Client: The target is DNA-directed RNA polymerase subunit omega from a Chthoniobacterales bacterium: MNPMLLEKARETVGNDKILVNLVSRRVRQLNATSRPLVEVEPGMGFIDIALKEIGEGKLSARGRAADSAAAA

The starting nanobody, numbered sequentially along its chain, is: QVQLQESGGGLVQPGGSLRLSCAASGSISSSNAMGWYRQTPGNQRELVATISIRGSTFYADSLKGRFTISRENAENTVYLQMNSLKPEDTAIYYCKYQEFSEEKGVIDYWGQGTQVTVSS

Predicted complex (target, then binder):
């Protein structure tokens, strides 16, 4: 687990319990069939990919757009 | 729930500046991030910048220091200062409010969009 990616994701979410749940859910998606939303460096595991997605704000653009109110 | 109101868009000449604002109202969580995306016809929305409630920022590489995101937590308002604007910055800019939840994961709320046009 890359500590720089972890720290960025922690700063983004602001709550470690929430962060753990987000990472766990995203890792499950990546393991199933989801494509990474970020550039993947050699040697990155699913946890590092999920942390980078959270820290860059990209996970949100994919995962919850369909649940937004059309007018919002 | 959360509503977003965007403002500050418009027509500007190349090299000019604009400042976008987006105010979030409603049930504001303590774990959230706000940001800006933009979209041109025929393309998907692309990330411009995000800022978390704790001030952590991320910028798309293509902006390289021309845009600055900031937020005023007391008013739940995010700002995008856009300097040195170029015609390729022409797009609809969308505010996003992103809530992080243990139970529901990530919940996104989108603004209506504000047009930015950079043209002589």
């Amino acid at each position: 687990m890359n500590p720089m990616l972890l720290e960025k994701a922690r700063e983004t979410v602001g709550n470690d319990k929430i962060l753990v749940n987000l990472v766990s859910r995203r890792v499950r998606q990546l393991n199933a069939t989801s494509r990474p939303l970020v550039e993947v460096e050699p040697g990155m595991g699913f946890i590092d990919i999920a942390l980078k997605e959270i820290g860059e704000g990209k996970l949100s653009a994919r995962g919850r757009a369909a649940d937004s109110a059309a007018a919002a | 729930q959360v509503q977003l109101q965007e403002s500050g868009g418009g027509l500007v000449q190349p090299g000019g500046s604009l400042r976008l604002s987006c105010a979030a109202s409603g049930s504001i969580s303590s774990s959230n991030a706000m940001g800006w995306y933009r979209q041109t016809p025929g393309n998907q929305r692309e990330l411009v910048a995000t800022i978390s409630i704790r001030g952590s920022t991320f910028y798309a590489d293509s902006l390289k220091g021309r845009f600055t995101i900031s937020r005023e937590n007391a008013e739940n308002t995010v700002y995008l200062q856009m300097n040195s604007l170029k015609p390729e910055d022409t797009a609809i800019y969308y505010c996003k409010y992103q809530e992080f939840s243990e139970e529901k994961g990530v919940i996104d709320y989108w603004g209506q969009g504000t047009q930015v046009t950079v043209s002589s």

Consultant: All structures here are computer models, and the effects on binding are predicted from them rather than measured.

Client: How would you characterise the impact of the nanobody substitutions S31N/F58Y/K104E on the bound state?

Consultant: Its predicted stability is about the same, so the start remains the running best. N31 in CDR1 adds a hydrogen bond to the target's G14 backbone, and the Y58 hydroxyl in CDR2 adds one to target E56. Exposed hydrogen bonds may gain little because they replace bonds to water.

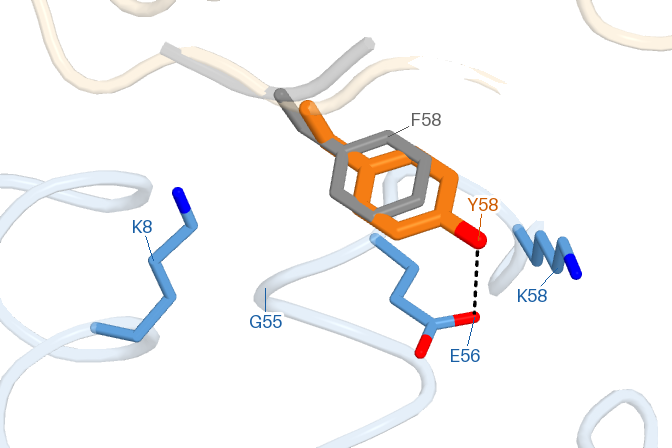
F58Y near target E56 and K58, with the old side chain gray, the new one orange and target residues blue. Only one of the repeated predictions is pictured each time, with dashes for its possible hydrogen bonds; only those that persist from model to model count as bonds in the text.

Client: Will the target be bound less tightly after S31T/S56D/D108E?

Consultant: Yes, less tightly, by prediction. The mutant has no reliable pose to interpret. Binder S56 normally hydrogen-bonds to target K8 beside E11, which might repel an aspartate.

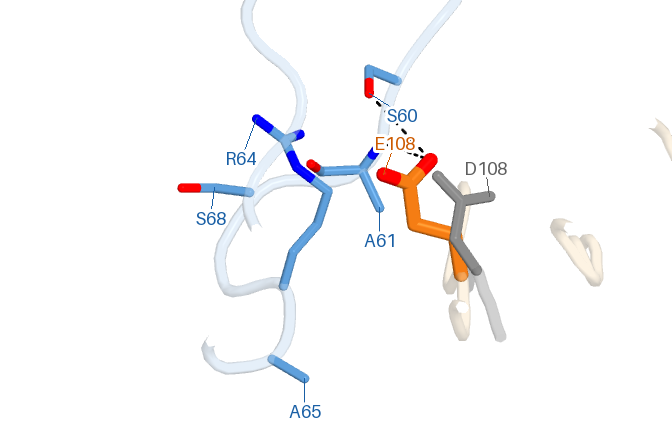
D108E near target S60, A61 and R64.

Client: Give me a call on I107W: keep, cut, or indifferent?

Consultant: Indifferent; predicted binding is flat. In CDR3, I107 has no steady target contact, and the tryptophan reaches target G63, which probably offers too little surface to matter.

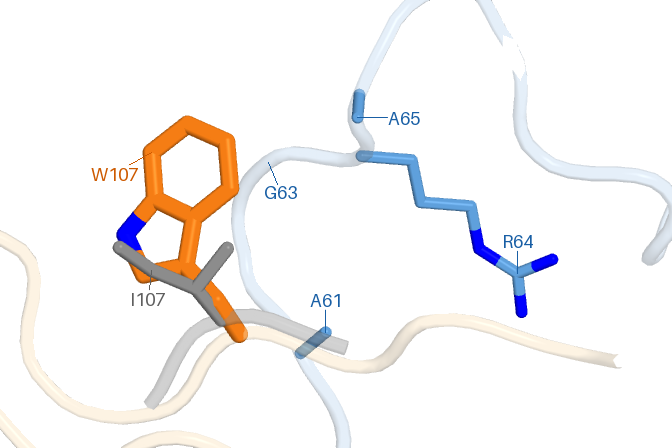
I107W near target G63 and R64.

Client: Is binding to the target worse or better with K104R?

Consultant: Neither; it is predicted to be essentially unchanged. Both side chains are positive, and both only graze target R25 from CDR3.

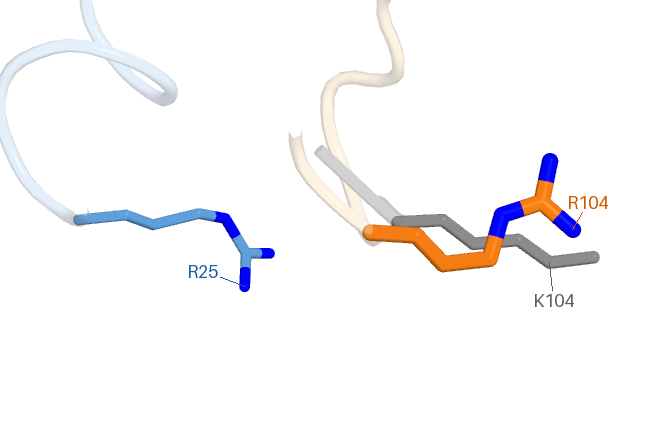
K104R near target R25.

Client: Claim: the A33L mutant and the running best bind the target about equally. True or false?

Consultant: False; the mutant is predicted to bind far better and becomes the running best. Alanine at this CDR1 position makes no steady contact, whereas leucine rests against target T12, plausibly filling a gap with nonpolar surface. The binder's N-terminus also meets target A66 and D67, while binder K96 loses its hydrogen bond to the target's G57 backbone.

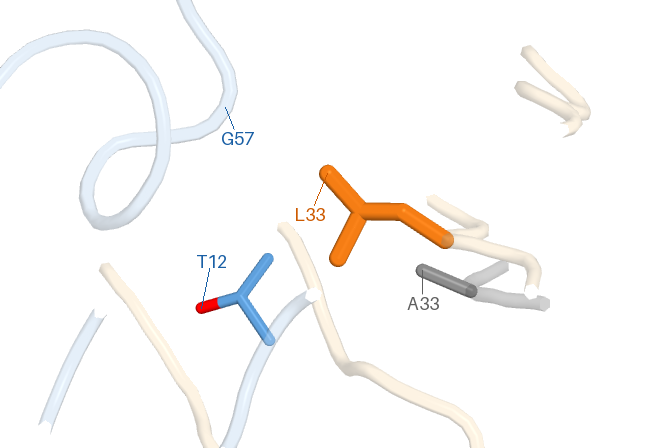
A33L near target T12 and G57.

Client: What does S56Y/E102D do to the bound state?

Consultant: It is greatly destabilised in the model. D102 in CDR3 gains a salt bridge to target K17 and hydrogen bonds nearby, but Y56 in CDR2 loses serine's bond to target K8, and the binder's N-terminal contacts disappear. The losses seem to outweigh the gains, though neither substitution is isolated.

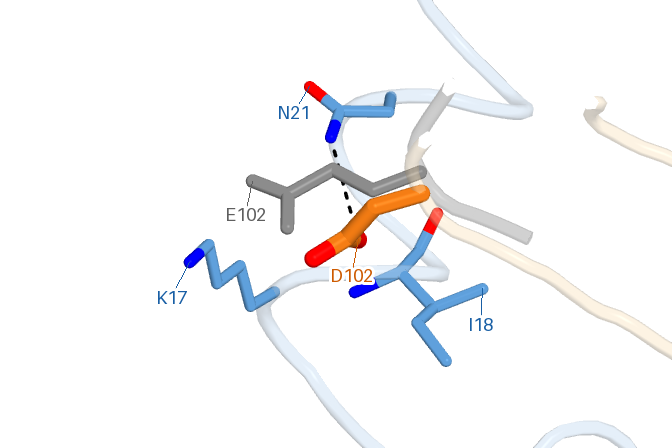
E102D near target K17, I18 and N21.

Client: Will the target be held less tightly after S56R/F58W/D108N?

Consultant: Yes, far less tightly, the prediction says, and no dependable pose emerges. Larger side chains might crowd CDR2 where it meets target K8, E11 and E56, but binder D108, which bonds to the target's A61 backbone, changes too.

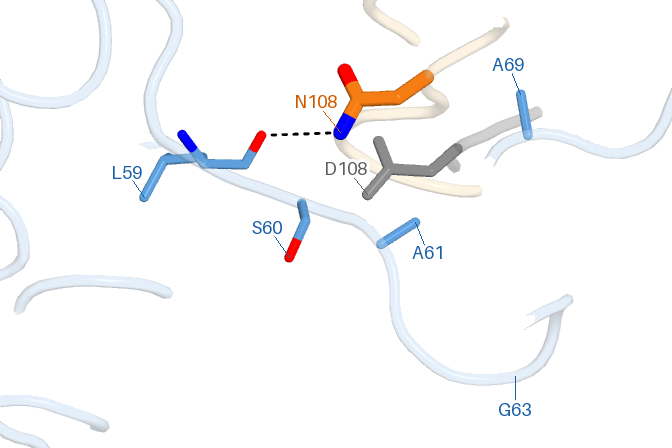
D108N near target S60 and A61.

Client: Keep, cut, or indifferent on K96H?

Consultant: Cut; predicted binding worsens. This CDR3 lysine only skims target G57, L59 and S60, and histidine likewise brushes target G57 and A66. The binder's N-terminal contacts go while others form, so the contacts give no clear explanation.

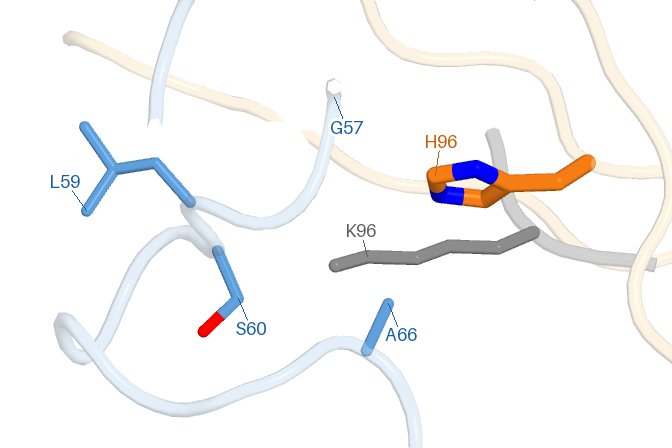
K96H near target G57, L59, S60 and A66.

Client: Is binding worse or better with G105D?

Consultant: Neither; computed binding is about level. Where glycine hardly reaches the target, aspartate gives CDR3 a salt bridge to target R25. The cost of shedding water, or the accompanying loss of the binder's N-terminal contacts, may cancel it.

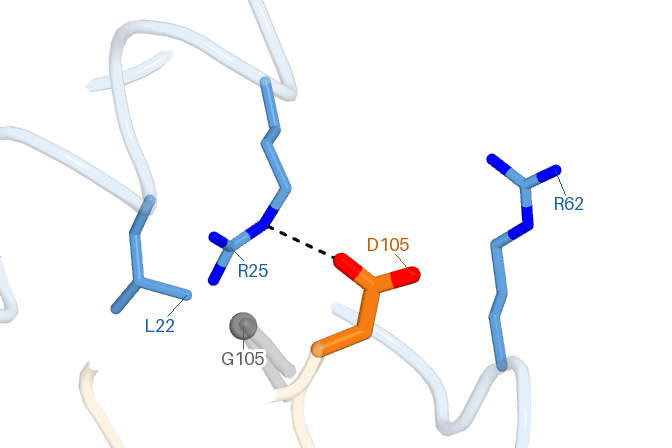
G105D near target L22 and R25.

Client: Claim: the L33F mutant binds about as well as the running best. True or false?

Consultant: False; it is predicted to bind far worse, and cannot be placed with confidence. The space by target T12 that accommodates leucine is probably too tight for a rigid aromatic ring.

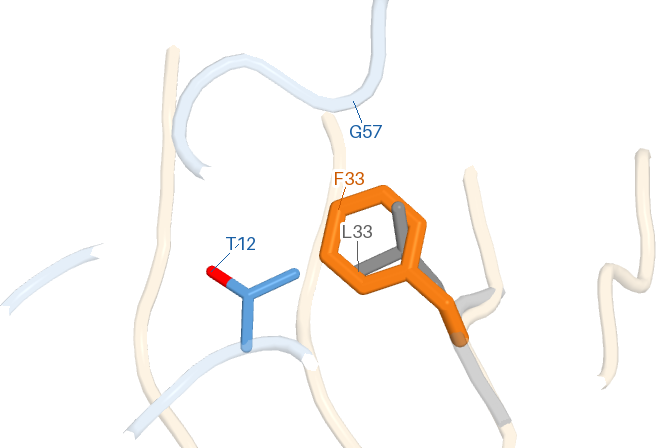
L33F laid onto the earlier design's pose, near target T12 and G57.

Client: How would you characterise the impact of F58I/F100W/Y109N on the bound state?

Consultant: It is strongly destabilised in the prediction, leaving the pose uncertain. Each substitution replaces an aromatic contact: binder F58 with target E56, binder F100 with target T12, V13 and L22, and binder Y109 with target R64 and A66. Any of them could be responsible.

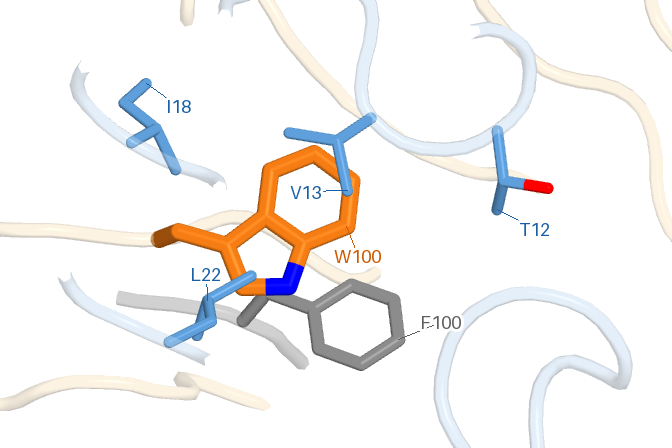
F100W near target T12, V13 and L22.

Client: Will the target be bound less tightly after T57F/K104E?

Consultant: No, more tightly by prediction, and this becomes the running best. F57 in CDR2 keeps threonine's backbone hydrogen bond to target K8, and neighbouring F58 gains contact with target K58. Binder E104 lies at the fringe of target R25 and R64, where negative charge may help. Yet K104E also appears in an earlier neutral mutant, so the credit is unresolved.

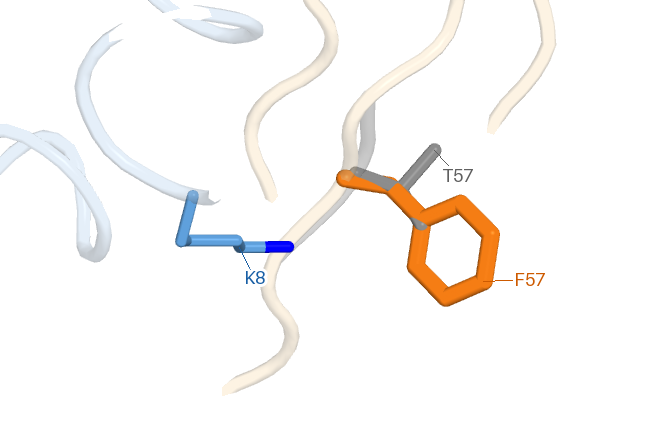
T57F near target K8.

Client: Your call on R54G/F58Y/E104K: keep, cut, or indifferent?

Consultant: Cut; expected binding worsens. Glycine removes the contacts that R54 in CDR2 makes with target E11 and G14. Binder Y58 bonds to target E56 but leaves target K58, and binder K104 returns positive charge near target R25. Each may contribute.

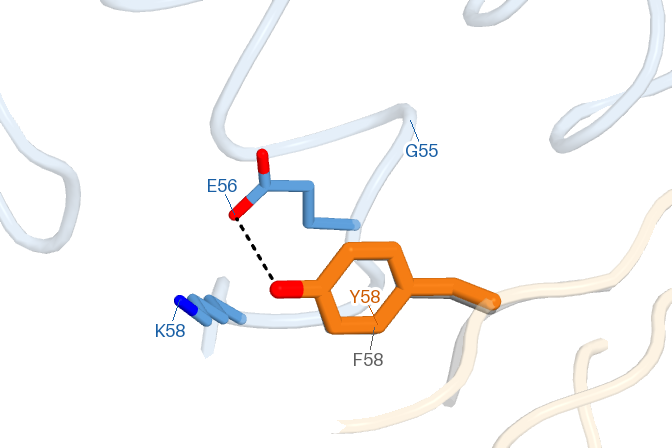
F58Y near target G55, E56 and K58.

Client: Is binding worse or better with F58N/Q98M?

Consultant: Worse, as modelled. Binder N58 trades an aromatic ring and contact with target K58 for a hydrogen bond to the target's G55 backbone. In CDR3, methionine cannot reproduce glutamine's bond to the target's L59 backbone.

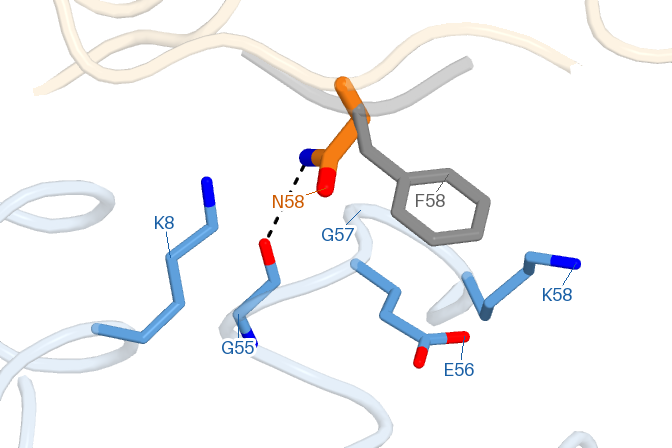
F58N near target G55, E56 and K58.

Client: Claim: L33G/S101R and the running best bind about equally. True or false?

Consultant: False; the mutant is predicted to bind worse. Glycine gives up leucine's contacts with target T12 and G57, and binder S56 switches its bond from target K8 to T12. Binder position 101 only grazes target I18 either way, so the missing leucine is the likelier cause, though it is not isolated.

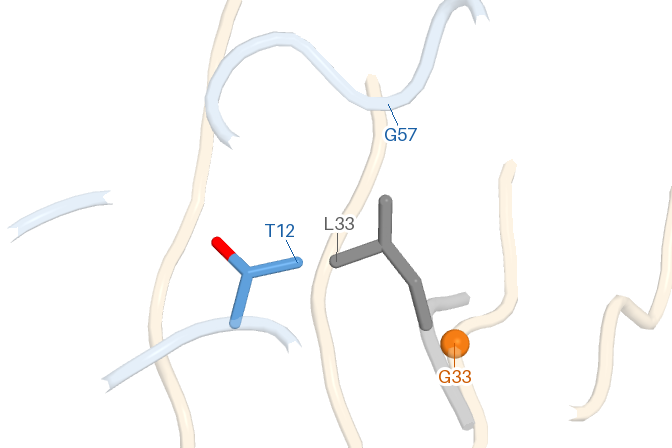
L33G near target T12 and G57.

Client: How does L33S/F58N affect the bound state?

Consultant: It is predicted to be greatly destabilised. Binder S33 falls short of target T12 and G57, while binder N58 bonds to target K8 and G55 but loses target K58. Polar bonds appear to be a poor exchange for the leucine and the ring.

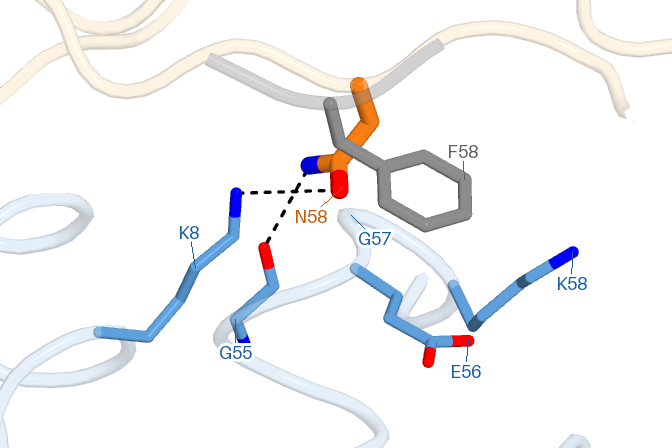
F58N near target K8, G55 and E56.

Client: Will the target be bound less tightly after S101G/E102T/I107T?

Consultant: No, more tightly in the prediction, making this the running best. Binder T102 gives up glutamate's contacts, including a salt bridge to target K17, and binder T107 loses isoleucine's contact with target R64. The backbone bond to target R25 passes from binder position 102 to E104. CDR3 may settle more comfortably, but the contacts do not explain the gain.

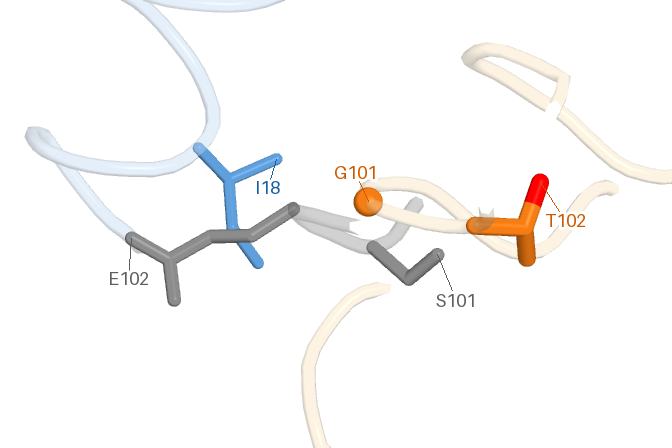
E102T and S101G near target I18, with the old binder laid onto the new pose.

Client: Give me a call on S56Y/V106A: keep, cut, or indifferent?

Consultant: Cut; predicted binding worsens sharply, with no trustworthy pose. Tyrosine may not fit where serine bonds to target K8, and alanine shortens a CDR3 side chain that leans on target S60.

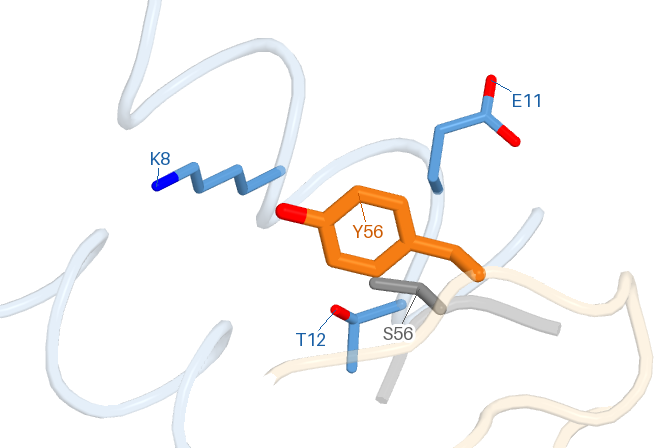
S56Y near target K8, E11 and T12.

Client: Is binding worse or better with R54N/E103D/E104Y?

Consultant: Worse, by prediction. Binder N54 bonds to the target's E11 backbone but loses arginine's salt bridge to that residue and its bond to target G14. Binder Y104 loses the backbone bond to target R25, while position 103 stays marginal. Either loss could matter.

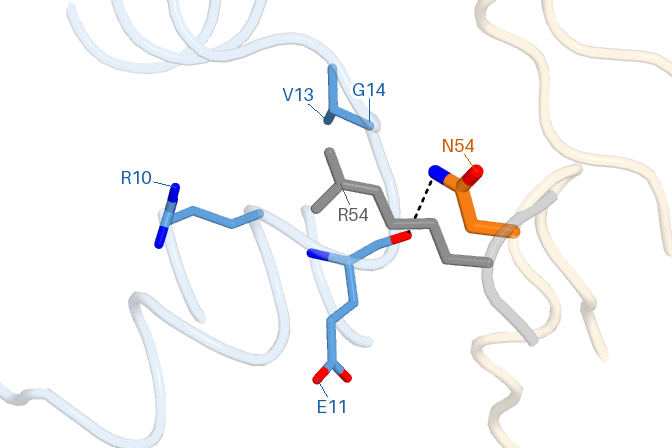
R54N near target E11 and G14.

Client: Which design is best overall?

Consultant: The one carrying A33L/T57F/S101G/E102T/K104E/I107T, which has a confidently modelled interface and is predicted to bind far better than the start: QVQLQESGGGLVQPGGSLRLSCAASGSISSSNLMGWYRQTPGNQRELVATISIRGSFFYADSLKGRFTISRENAENTVYLQMNSLKPEDTAIYYCKYQEFGTEEGVTDYWGQGTQVTVSS

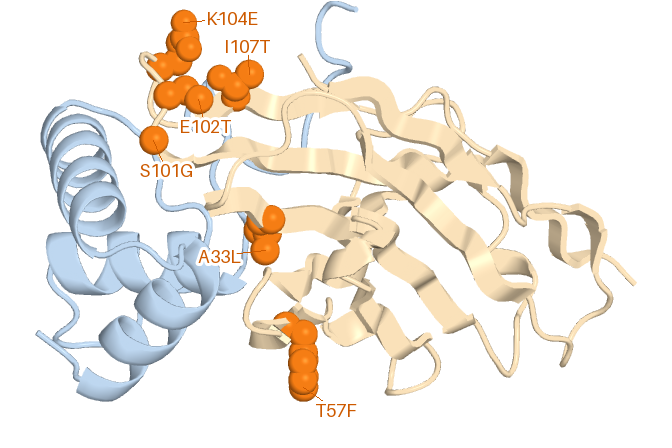
The final complex, target pale blue and binder pale orange, with side chains that differ from the start as orange spheres.

Client: What does this target want from a binder?

Consultant: Most clearly, the predictions favor a medium-sized aliphatic side chain at binder position 33, against target T12 and G57. Leucine does far better than either alanine or phenylalanine.

In CDR2 they appear to favor a positive R54 paired with target E11, a small polar S56 bonded to target K8, and an aromatic F58 against target E56, though that evidence comes from combined substitutions. In CDR3, F100 covers the largely nonpolar patch of target T12, V13 and L22, Q98 bonds to the target's L59 backbone, and lysine is preferred to histidine at 96. Framework Y37 and L47 meet target G57 and K58, but no mutant varies them.

The predictions argue against bulk at binder position 56, a ring or a very small residue at 33, and exchanging nonpolar contact for polar bonds. They also give little reason to chase salt bridges from CDR3: gaining one to target R25 brings no predicted benefit, and the best design does without the one to target K17.